# Varying a nanobody against a PTS system EIIA component

The target was the EIIA component of a PTS system from Bacillota.

Target sequence: MFGIKRKKVDVFEVVTPIEGICIPITAVMDEVFAKKMMGDGFAIRPSEDTNQVVAPISGKIVALPESKHAIGIMDETRGVSVLVHIGLDTVGLNGRGFTAHVKLNQEVKAGTLLVTLDRQTMATAGLDMTTIVVFTEGYTGEVPLGSKLHQQLAAGTPVLKQA

Starting nanobody, numbered sequentially along the chain: QVQLVESGGGLVQAGGSLRLSCAASGATSSLVATTWFRQAPGKEREFVAAVRLRDDLTTYLPSVKGRFTISRDNAKNTVYLQMSSLKPEDTAVYYCGGLPFNEGDPDLFRMYWGQGTQVTVSS

Backbone model:
């Protein structure tokens, strides 16, 4: 055992984007996501007062619409892309209640703050704030949530690791 | 714009088979998924099956899994629904839907829909 050193293996790590209850993507109340038309993924029903959305993977910001309700991130090394979709029907806020802390083409690490939410604005609009992570490219398969399913998790909690 | 045209519906006895087709035309490169929904008289529209066009990721309504298969022919811009072991409760108008998405504008979930094709399963 001593005298054998293993080089650190680059790992692909996925973390939860927001504090809340972890749910399977099939439980999202939107058929586009629940029926995996956008891909495999998972979601978080956020805690009522939580307002920080973090990057679920390391990579480059490749989509940041003016409405800021969704963020695309690409791991260029592995060819994996995710979409973080913040709430349902939140495009209709036209950016109100979203404060971006990143820019298009910025490199981020998993756990980097992406967006701060004004939860009062979302609550007044009556919006479902379920936050979805979907793999739009380069990964297929169910996310192995295991014992984390239906549990309260802090933002940035690992849910997937692959070498 | 994308246009979707369903075909292949008809009358079949219980236990029988049908293959539905959904031909897409127009700006089809914008589509990332194709889906089948159905609607029986007096009922809400019900999801049946979907395929993600990049990699053929498929999803089925549990009651049709193992009996229905969604597939596609990229050269023809056509998606199929092979229906086997048909039951009277499968009687409905079947609608093909197309989901557009552009990474530059990630909130384009306004589905294109076809006109529908009637499937009637008699006992």
């Amino acid at each position: 055992m001593f005298g054998i050193k293993r080089k650190k293996v680059d790992v692909f790590e996925v973390v939860t984007p927001i504090e809340g209850i972890c749910i399977p993507i099939t439980a999202v109340m939107d058929e586009v996501f629940a029926k995996k038309m956008m891909g495999d993924g998972f979601a978080i029903r956020p805690s009522e007062d939580t307002n920080q959305v973090v990057a679920p993977i390391s990579g480059k910001i490749v989509a940041l619409p003016e409405s800021k309700h969704a963020i695309g991130i690409m791991d260029e090394t592995r060819g994996v892309s995710v979409l973080v979709h913040i709430g349902l029907d939140t495009v209709g806020l036209n950016g109100r209640g979203f404060t971006a802390h990143v820019k298009l083409n910025q490199e981020v690490k998993a756990g980097t703050l992406l967006v701060t939410l004004d939860r009062q604005t979302m609550a007044t609009a009556g919006l479902d704030m379920t936050t979805i992570v979907v793999f739009t490219e380069g990964y297929t398969g169910e996310v192995p949530l295991g014992s984390k399913l239906h549990q309260q998790l802090a933002a940035g909690t690992p849910v997937l690791k692959q070498a | 714009q994308v246009q979707l045209v369903e075909s292949g519906g008809g009358l079949v006895q219980a236990g029988g088979s049908l293959r539905l087709s959904c031909a897409a035309s127009g700006a089809t490169s914008s589509l990332v998924a194709t889906t089948w929904f159905r609607q029986a008289p007096g009922k809400e529209r019900e999801f049946v099956a979907a395929v993600r066009l990049r990699d053929d990721l498929t999803t089925y309504l549990p009651s049709v899994k193992g009996r229905f298969t969604i597939s596609r022919d990229n050269a023809k811009n056509t998606v199929y629904l092979q229906m086997s072991s048909l039951k009277p409760e499968d009687t409905a108008v079947y609608y093909c839907g197309g989901l557009p998405f552009n990474e530059g504008d990630p909130d384009l979930f306004r589905m294109y829909w076809g006109q529908g094709t009637q499937v009637t399963v008699s006992s």

Every structure and every shift in binding described here was predicted by computation, not measured.

## CDR1 and CDR3

The first trial combined T35A and E103L: predicted binding improved over the starting design. In CDR1, alanine lay against target M37, as threonine had. In CDR3, glutamate had only grazed target A63, whereas leucine settled against A63 and P65, a nonpolar patch that plausibly suited it better than a charge. Binder M111 also picked up target M37 as binder F47 let go of it. Neither change could be credited alone, and both were carried into the baseline, the best design so far.

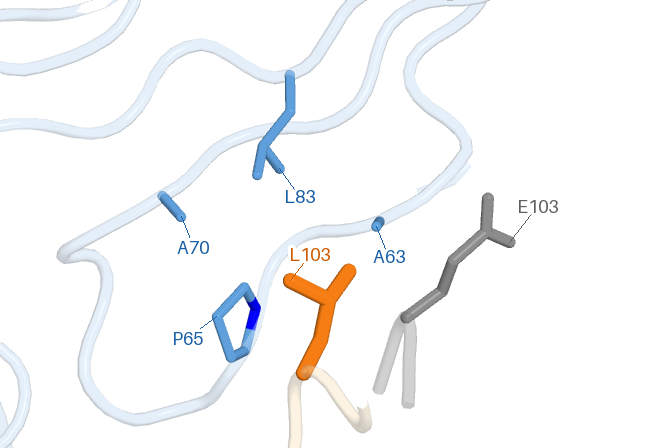
E103L near target A63, P65, A70 and L83, with the old binder laid onto the new pose, the old side chain gray, the new one orange and target residues blue. Here and below, any dashes link polar atoms that lie close in one sampled model; a bond that most other predictions lack is treated as absent in the text.

Given D107N in CDR3, the variant was expected to roughly equal the baseline in binding the target. Although D107 had touched target H69, H85 and V91 in the starting design, it had no lasting contact in this baseline, and neither did asparagine. Its negative charge therefore seemed dispensable. The baseline kept D107.

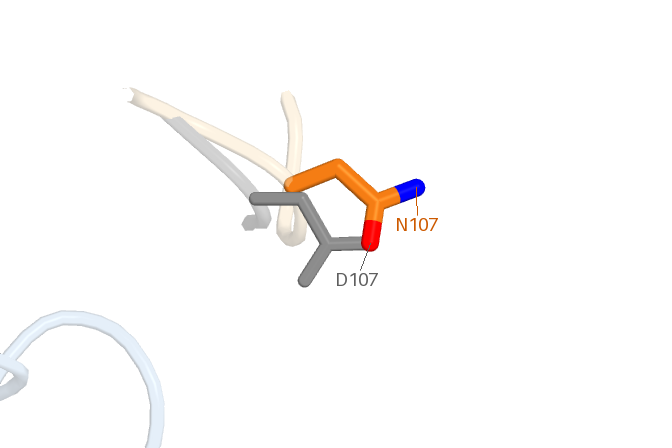
D107N, with no target residue near enough to be drawn.

In this model, F101L appeared to leave the binder worse at binding the target. The CDR3 phenylalanine had touched target M38 and L83, while leucine reached only M38, and binder L57 also lost target G39. The larger ring probably spanned these hydrophobic side chains better, and F101 stayed.

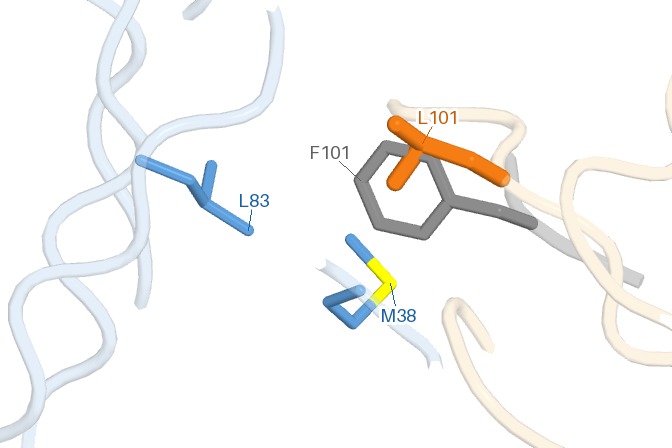
F101L beside target M38 and L83.

For variant F109L, also in CDR3, predicted affinity was similar to the baseline's. Phenylalanine had rested against target V32, F33, M38 and H85, of which leucine retained V32 and F33. Covering that hydrophobic part of the helix may have been enough, so the same swap that hurt at position 101 was tolerated here. The change was not adopted.

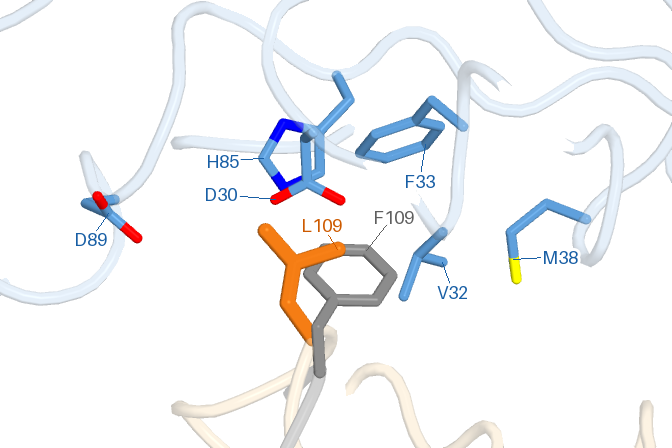
F109L among target D30, V32, F33, M38, H85 and D89.

## CDR2 and CDR3

The change L57F was predicted to make the binder bind the target better. This CDR2 position traded a contact with target G39 for one with K36, whose long aliphatic stem can support an aromatic ring. Its neighbors rearranged too. Binder A50 met target M37, and binder R52 moved its hydrogen bonds from the backbone of target M38 and F135 to that of K36. Binder R54 left target E137 and bonded to the M38 backbone. The gain could have come from the ring, the rearrangement or both. L57F joined the baseline.

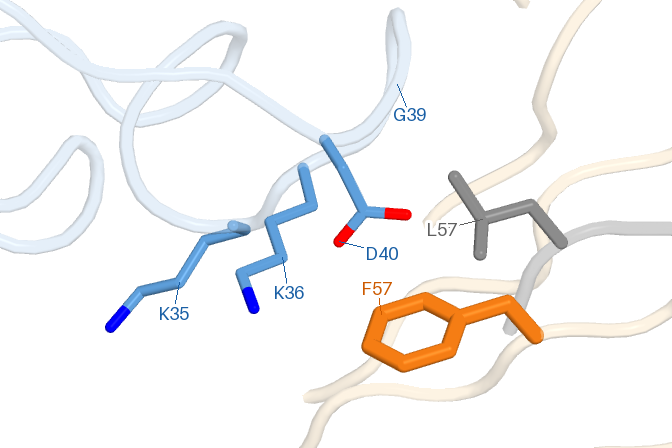
L57F with target K35, K36, G39 and D40.

With P100A, computed binding improved over the baseline. Neither proline nor alanine at this CDR3 position stayed in touch with the target, so direct contacts did not explain the result. Farther along the loop, binder L103 moved from target A63 to V62, and binder L108 gained target P65. Proline restricts the backbone, and removing it may have let the loop settle differently. P100A was carried forward.

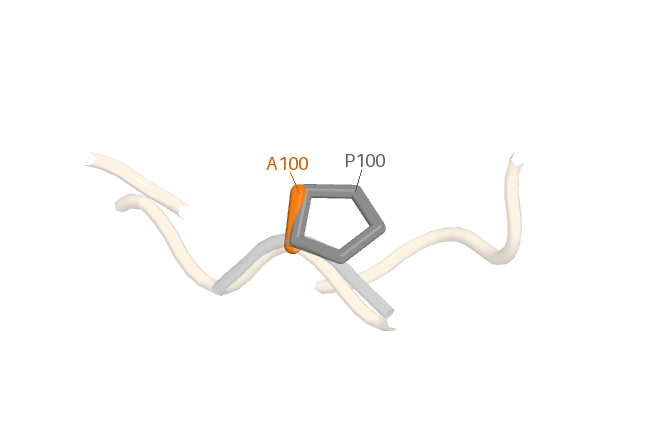
P100A, with no target residue within drawing distance.

Given R52N in CDR2 and L108Y in CDR3, the variant was expected to fall far short of the baseline in binding. Arginine had bonded to the backbone of target K36, leaned on G39 and formed a salt bridge with D40. The shorter, neutral asparagine offered only a hydrogen bond to the target M37 backbone. Tyrosine kept leucine's contact with target P65 and added A63, A70 and L83, while binder L103 lost target V62. Losing the arginine was a plausible cause, but the trial could not exclude a cost from tyrosine. Both changes were dropped.

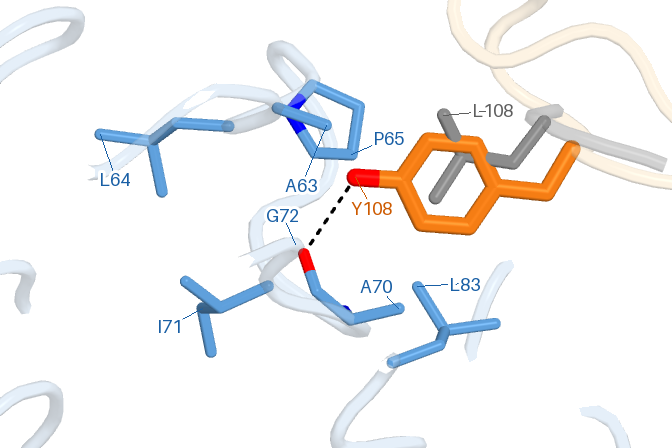
L108Y with nearby target residues, including A63, P65, A70 and L83.

## Around target M37 and M38

In this model, M111P appeared to leave the binder much worse at binding. The CDR3 methionine had lain against target M37, whereas proline made no persistent contact. Binder A35 also lost target M37, and binder F109 lost target V32. Proline probably both removed a hydrophobic partner and distorted the backbone supporting its neighbors. M111 was retained.

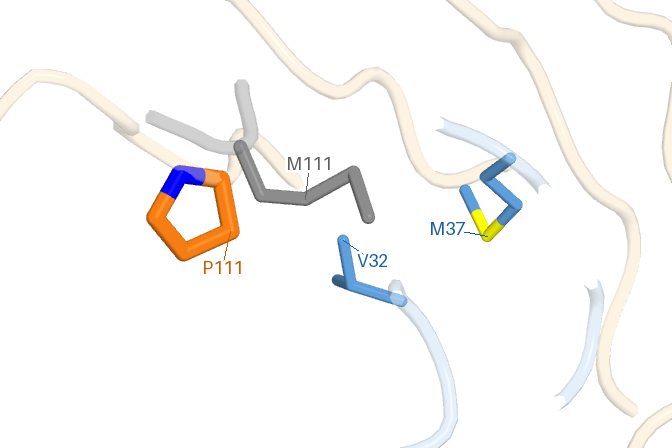
M111P beside target V32 and M37.

For variant L99S, predicted affinity was lower than the baseline's. Leucine in CDR3 had nestled among target V32, M37 and M38, which the small, polar serine only brushed. Binder F109 also lost target F33 and H85. New contacts elsewhere, such as binder F101 with target L83, apparently did not make up for the thinner hydrophobic packing. L99 stayed.

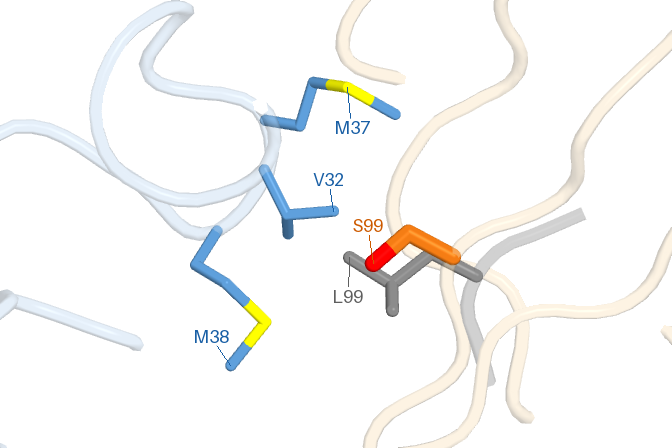
L99S facing target V32, M37 and M38.

Together, F101Y and D107W in CDR3 were predicted to make the binder bind far worse. F101 had touched target M38 and T136, but tyrosine held no stable contact. Position 107 left target V91, with tryptophan lying against A63, P65 and L83 and making a backbone hydrogen bond to H69. The whole pose shifted, and binder R52 lost target K36 and G39 while finding other backbone partners. Either the added hydroxyl or the bulky indole could have displaced the binder. Neither change was kept.

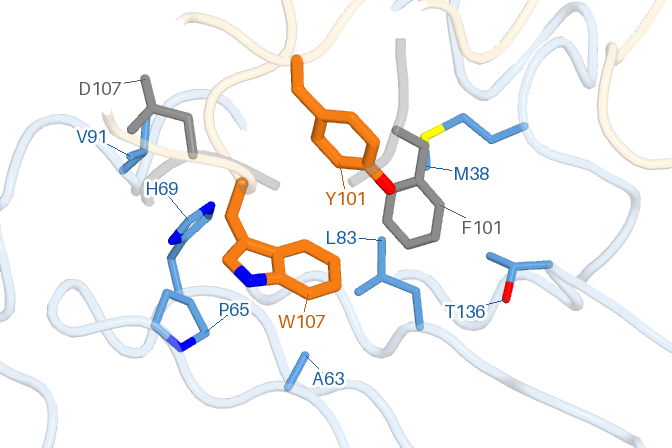
D107W and F101Y with target M38, A63, P65, H69, L83, V91 and T136.

Given V32F and A35W in the binder's CDR1, the variant was expected to bind much more weakly than the baseline. Phenylalanine pressed against target M37 and M38, which valine had only skimmed, and tryptophan added target V32 to alanine's contact with M37. However, binder L99 lost target M37, and binder F109 lost target V32. One or both large rings may have crowded out packing that was already there, and the pair was set aside.

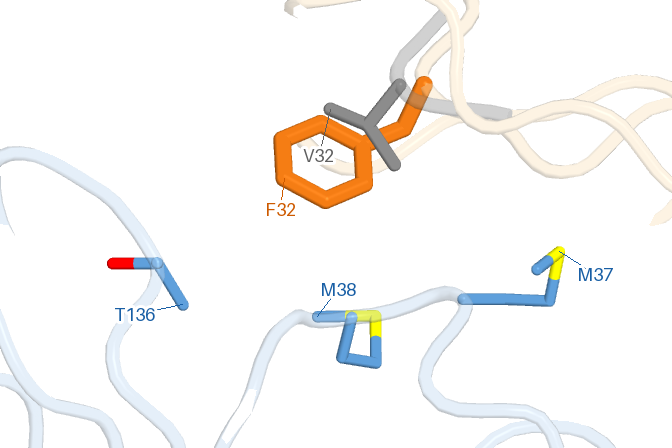
Binder V32F near target M37, M38 and T136.

In this model, R52Y appeared to leave the binder far worse at binding the target. No reliable pose emerged, so the tyrosine's contacts could not be read. Tyrosine cannot reproduce arginine's salt bridge with target D40, and neither could the earlier asparagine. That shared loss suggested, without proving, a need for a long, positive side chain here. R52 remained.

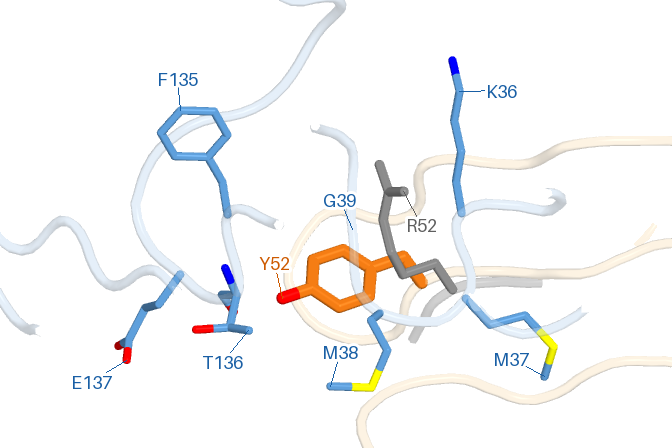
R52Y with target residues including K36, M37, M38, G39 and F135.

## Side chains along CDR3 and CDR2

With D107V, predicted binding held about steady against the baseline. Aspartate touched target V91 in this baseline, and valine did the same. Giving V91 a nonpolar partner brought no evident benefit, in keeping with the earlier indifference to charge at this position. The baseline was unchanged.

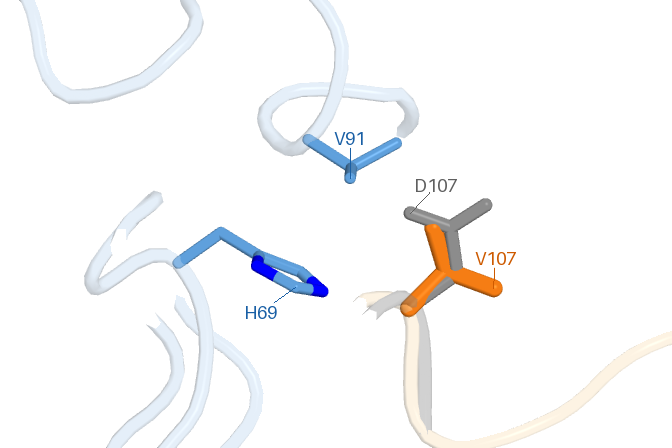
D107V beside target H69 and V91.

For variant F109Y, computed affinity was close to the baseline's. Like leucine before it, tyrosine kept target V32 and F33 while giving up M38 and H85. Both trials suggested that a sizeable side chain against the target helix was sufficient, with some freedom in its shape. F109 stayed.

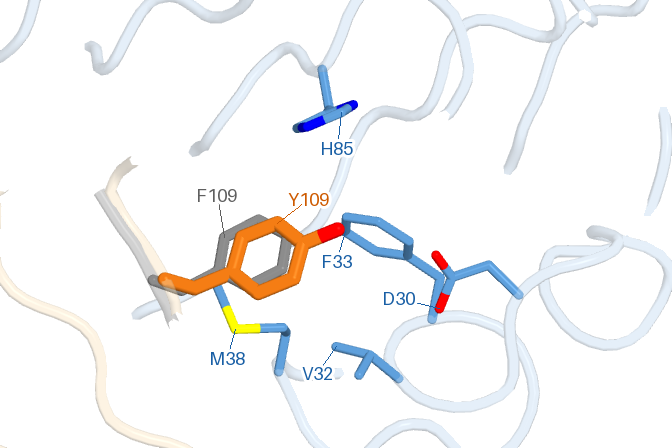
F109Y among target D30, V32, F33, M38 and H85.

The CDR2 change R54K was predicted to make little difference to binding. Arginine had donated hydrogen bonds to the backbone of target M38, F135 and T136, while lysine bonded only to T136. The preserved charge and remaining bond may have sufficed, since hydrogen bonds often add little when water can replace them. R54 was kept.

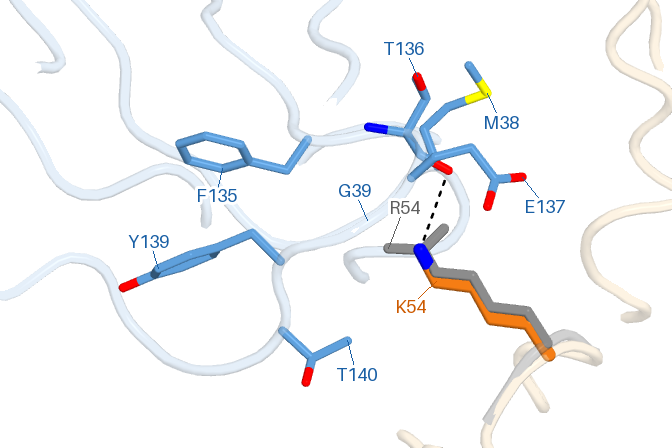
R54K with target residues including M38, F135, T136 and E137.

With P106V in CDR3, modelled binding stayed about level with the baseline. Proline and valine alike only grazed target P65, S67 and H69. The position seemed peripheral in this pose, and replacing a proline did not bring the gain seen at position 100. The change was not taken up.

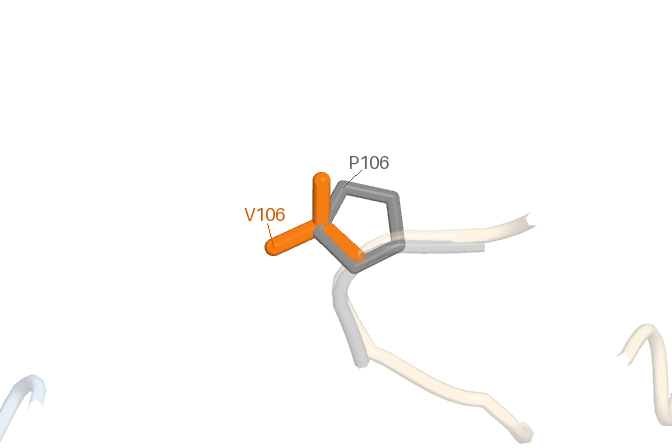
P106V, with no target residue close enough to appear.

Given D107E and L108I in CDR3, the variant was expected to roughly match the baseline in binding. Glutamate kept aspartate's contact with target V91, and isoleucine added target L83 to leucine's contact with P65. Binder L103 also gained target A63, and binder M111 gained target V32. These extra contacts brought no clear advantage, perhaps because both changes preserved the existing chemistry, though opposing effects could have cancelled. Neither was carried forward.

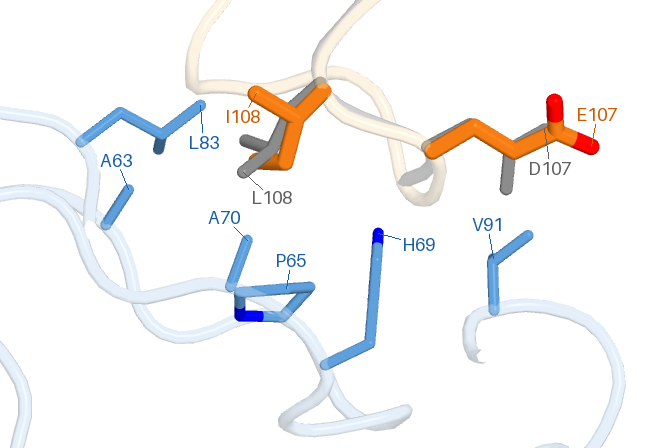
L108I and D107E with target A63, P65, H69, A70, L83 and V91.

In this model, T59L in CDR2 appeared to leave the binder no better or worse at binding. Threonine had both rested against target K35 and hydrogen-bonded to its backbone, whereas leucine kept only the packing. Binder A50 lost target M37, while binder R54 and M111 gained packing against target T136 and V32, respectively. The hydrogen bond was apparently either minor or compensated for, and T59 stayed.

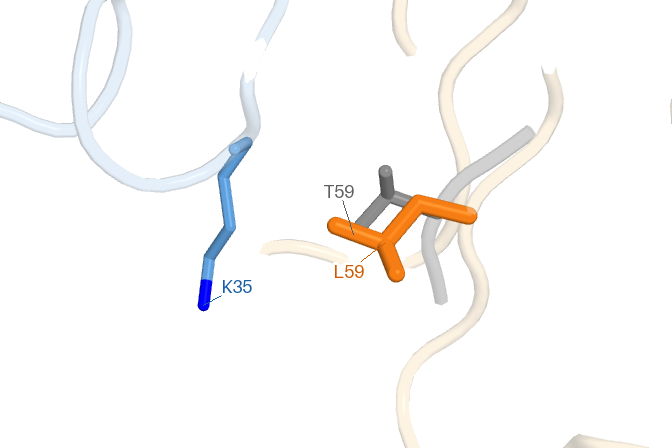
T59L beside target K35.

## The whole interface

The best design overall carried T35A, L57F, P100A and E103L. It was predicted to bind far better than the starting nanobody, and its interface was modelled with confidence.

Final sequence: QVQLVESGGGLVQAGGSLRLSCAASGATSSLVATAWFRQAPGKEREFVAAVRLRDDFTTYLPSVKGRFTISRDNAKNTVYLQMSSLKPEDTAVYYCGGLAFNLGDPDLFRMYWGQGTQVTVSS

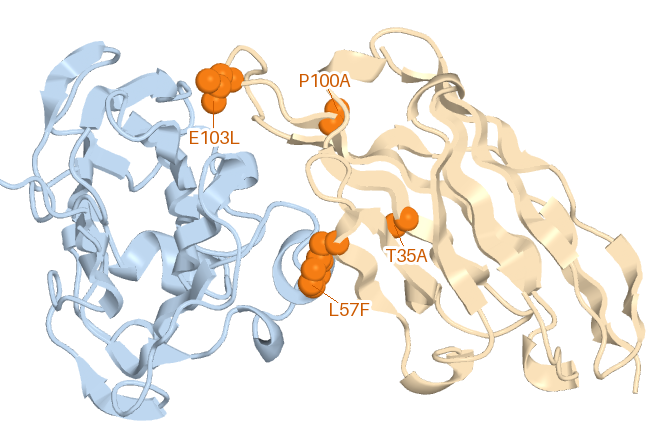
The whole final complex, with the target pale blue, the binder pale orange and the side chains that differ from the start as orange spheres.

The predictions favor a close hydrophobic fit around target V32, M37 and M38. On the binder, that means leucine at 99, phenylalanine at 101 and methionine at 111, with small side chains at 32 and 35. Position 109 covers target V32 and F33 about equally well with phenylalanine, leucine or tyrosine. Alanine is preferred to proline at 100, and leucine at 103, near target V62, is favored together with alanine at 35, although their contributions were never separated.

In CDR2, the predictions favor phenylalanine at 57 against target K36, and arginine at 52 reaching the target K36 backbone and D40. There is more latitude at binder positions 54, 59 and 106, which accepted lysine, leucine and valine respectively, and at 107, which accepted modestly sized side chains with or without a negative charge.

They disfavor replacing binder R52, shrinking L99 or F101, and placing proline at 111. Large aromatics at binder positions 32, 35, 107 and 108, and tyrosine at 101, also warrant caution, though each was tried only as part of a pair. Several of those rings touched more of the target while predicted binding fell sharply, so the predictions favor added bulk only where the packing around target M37 and M38 and the interactions of binder R52 with that loop survive.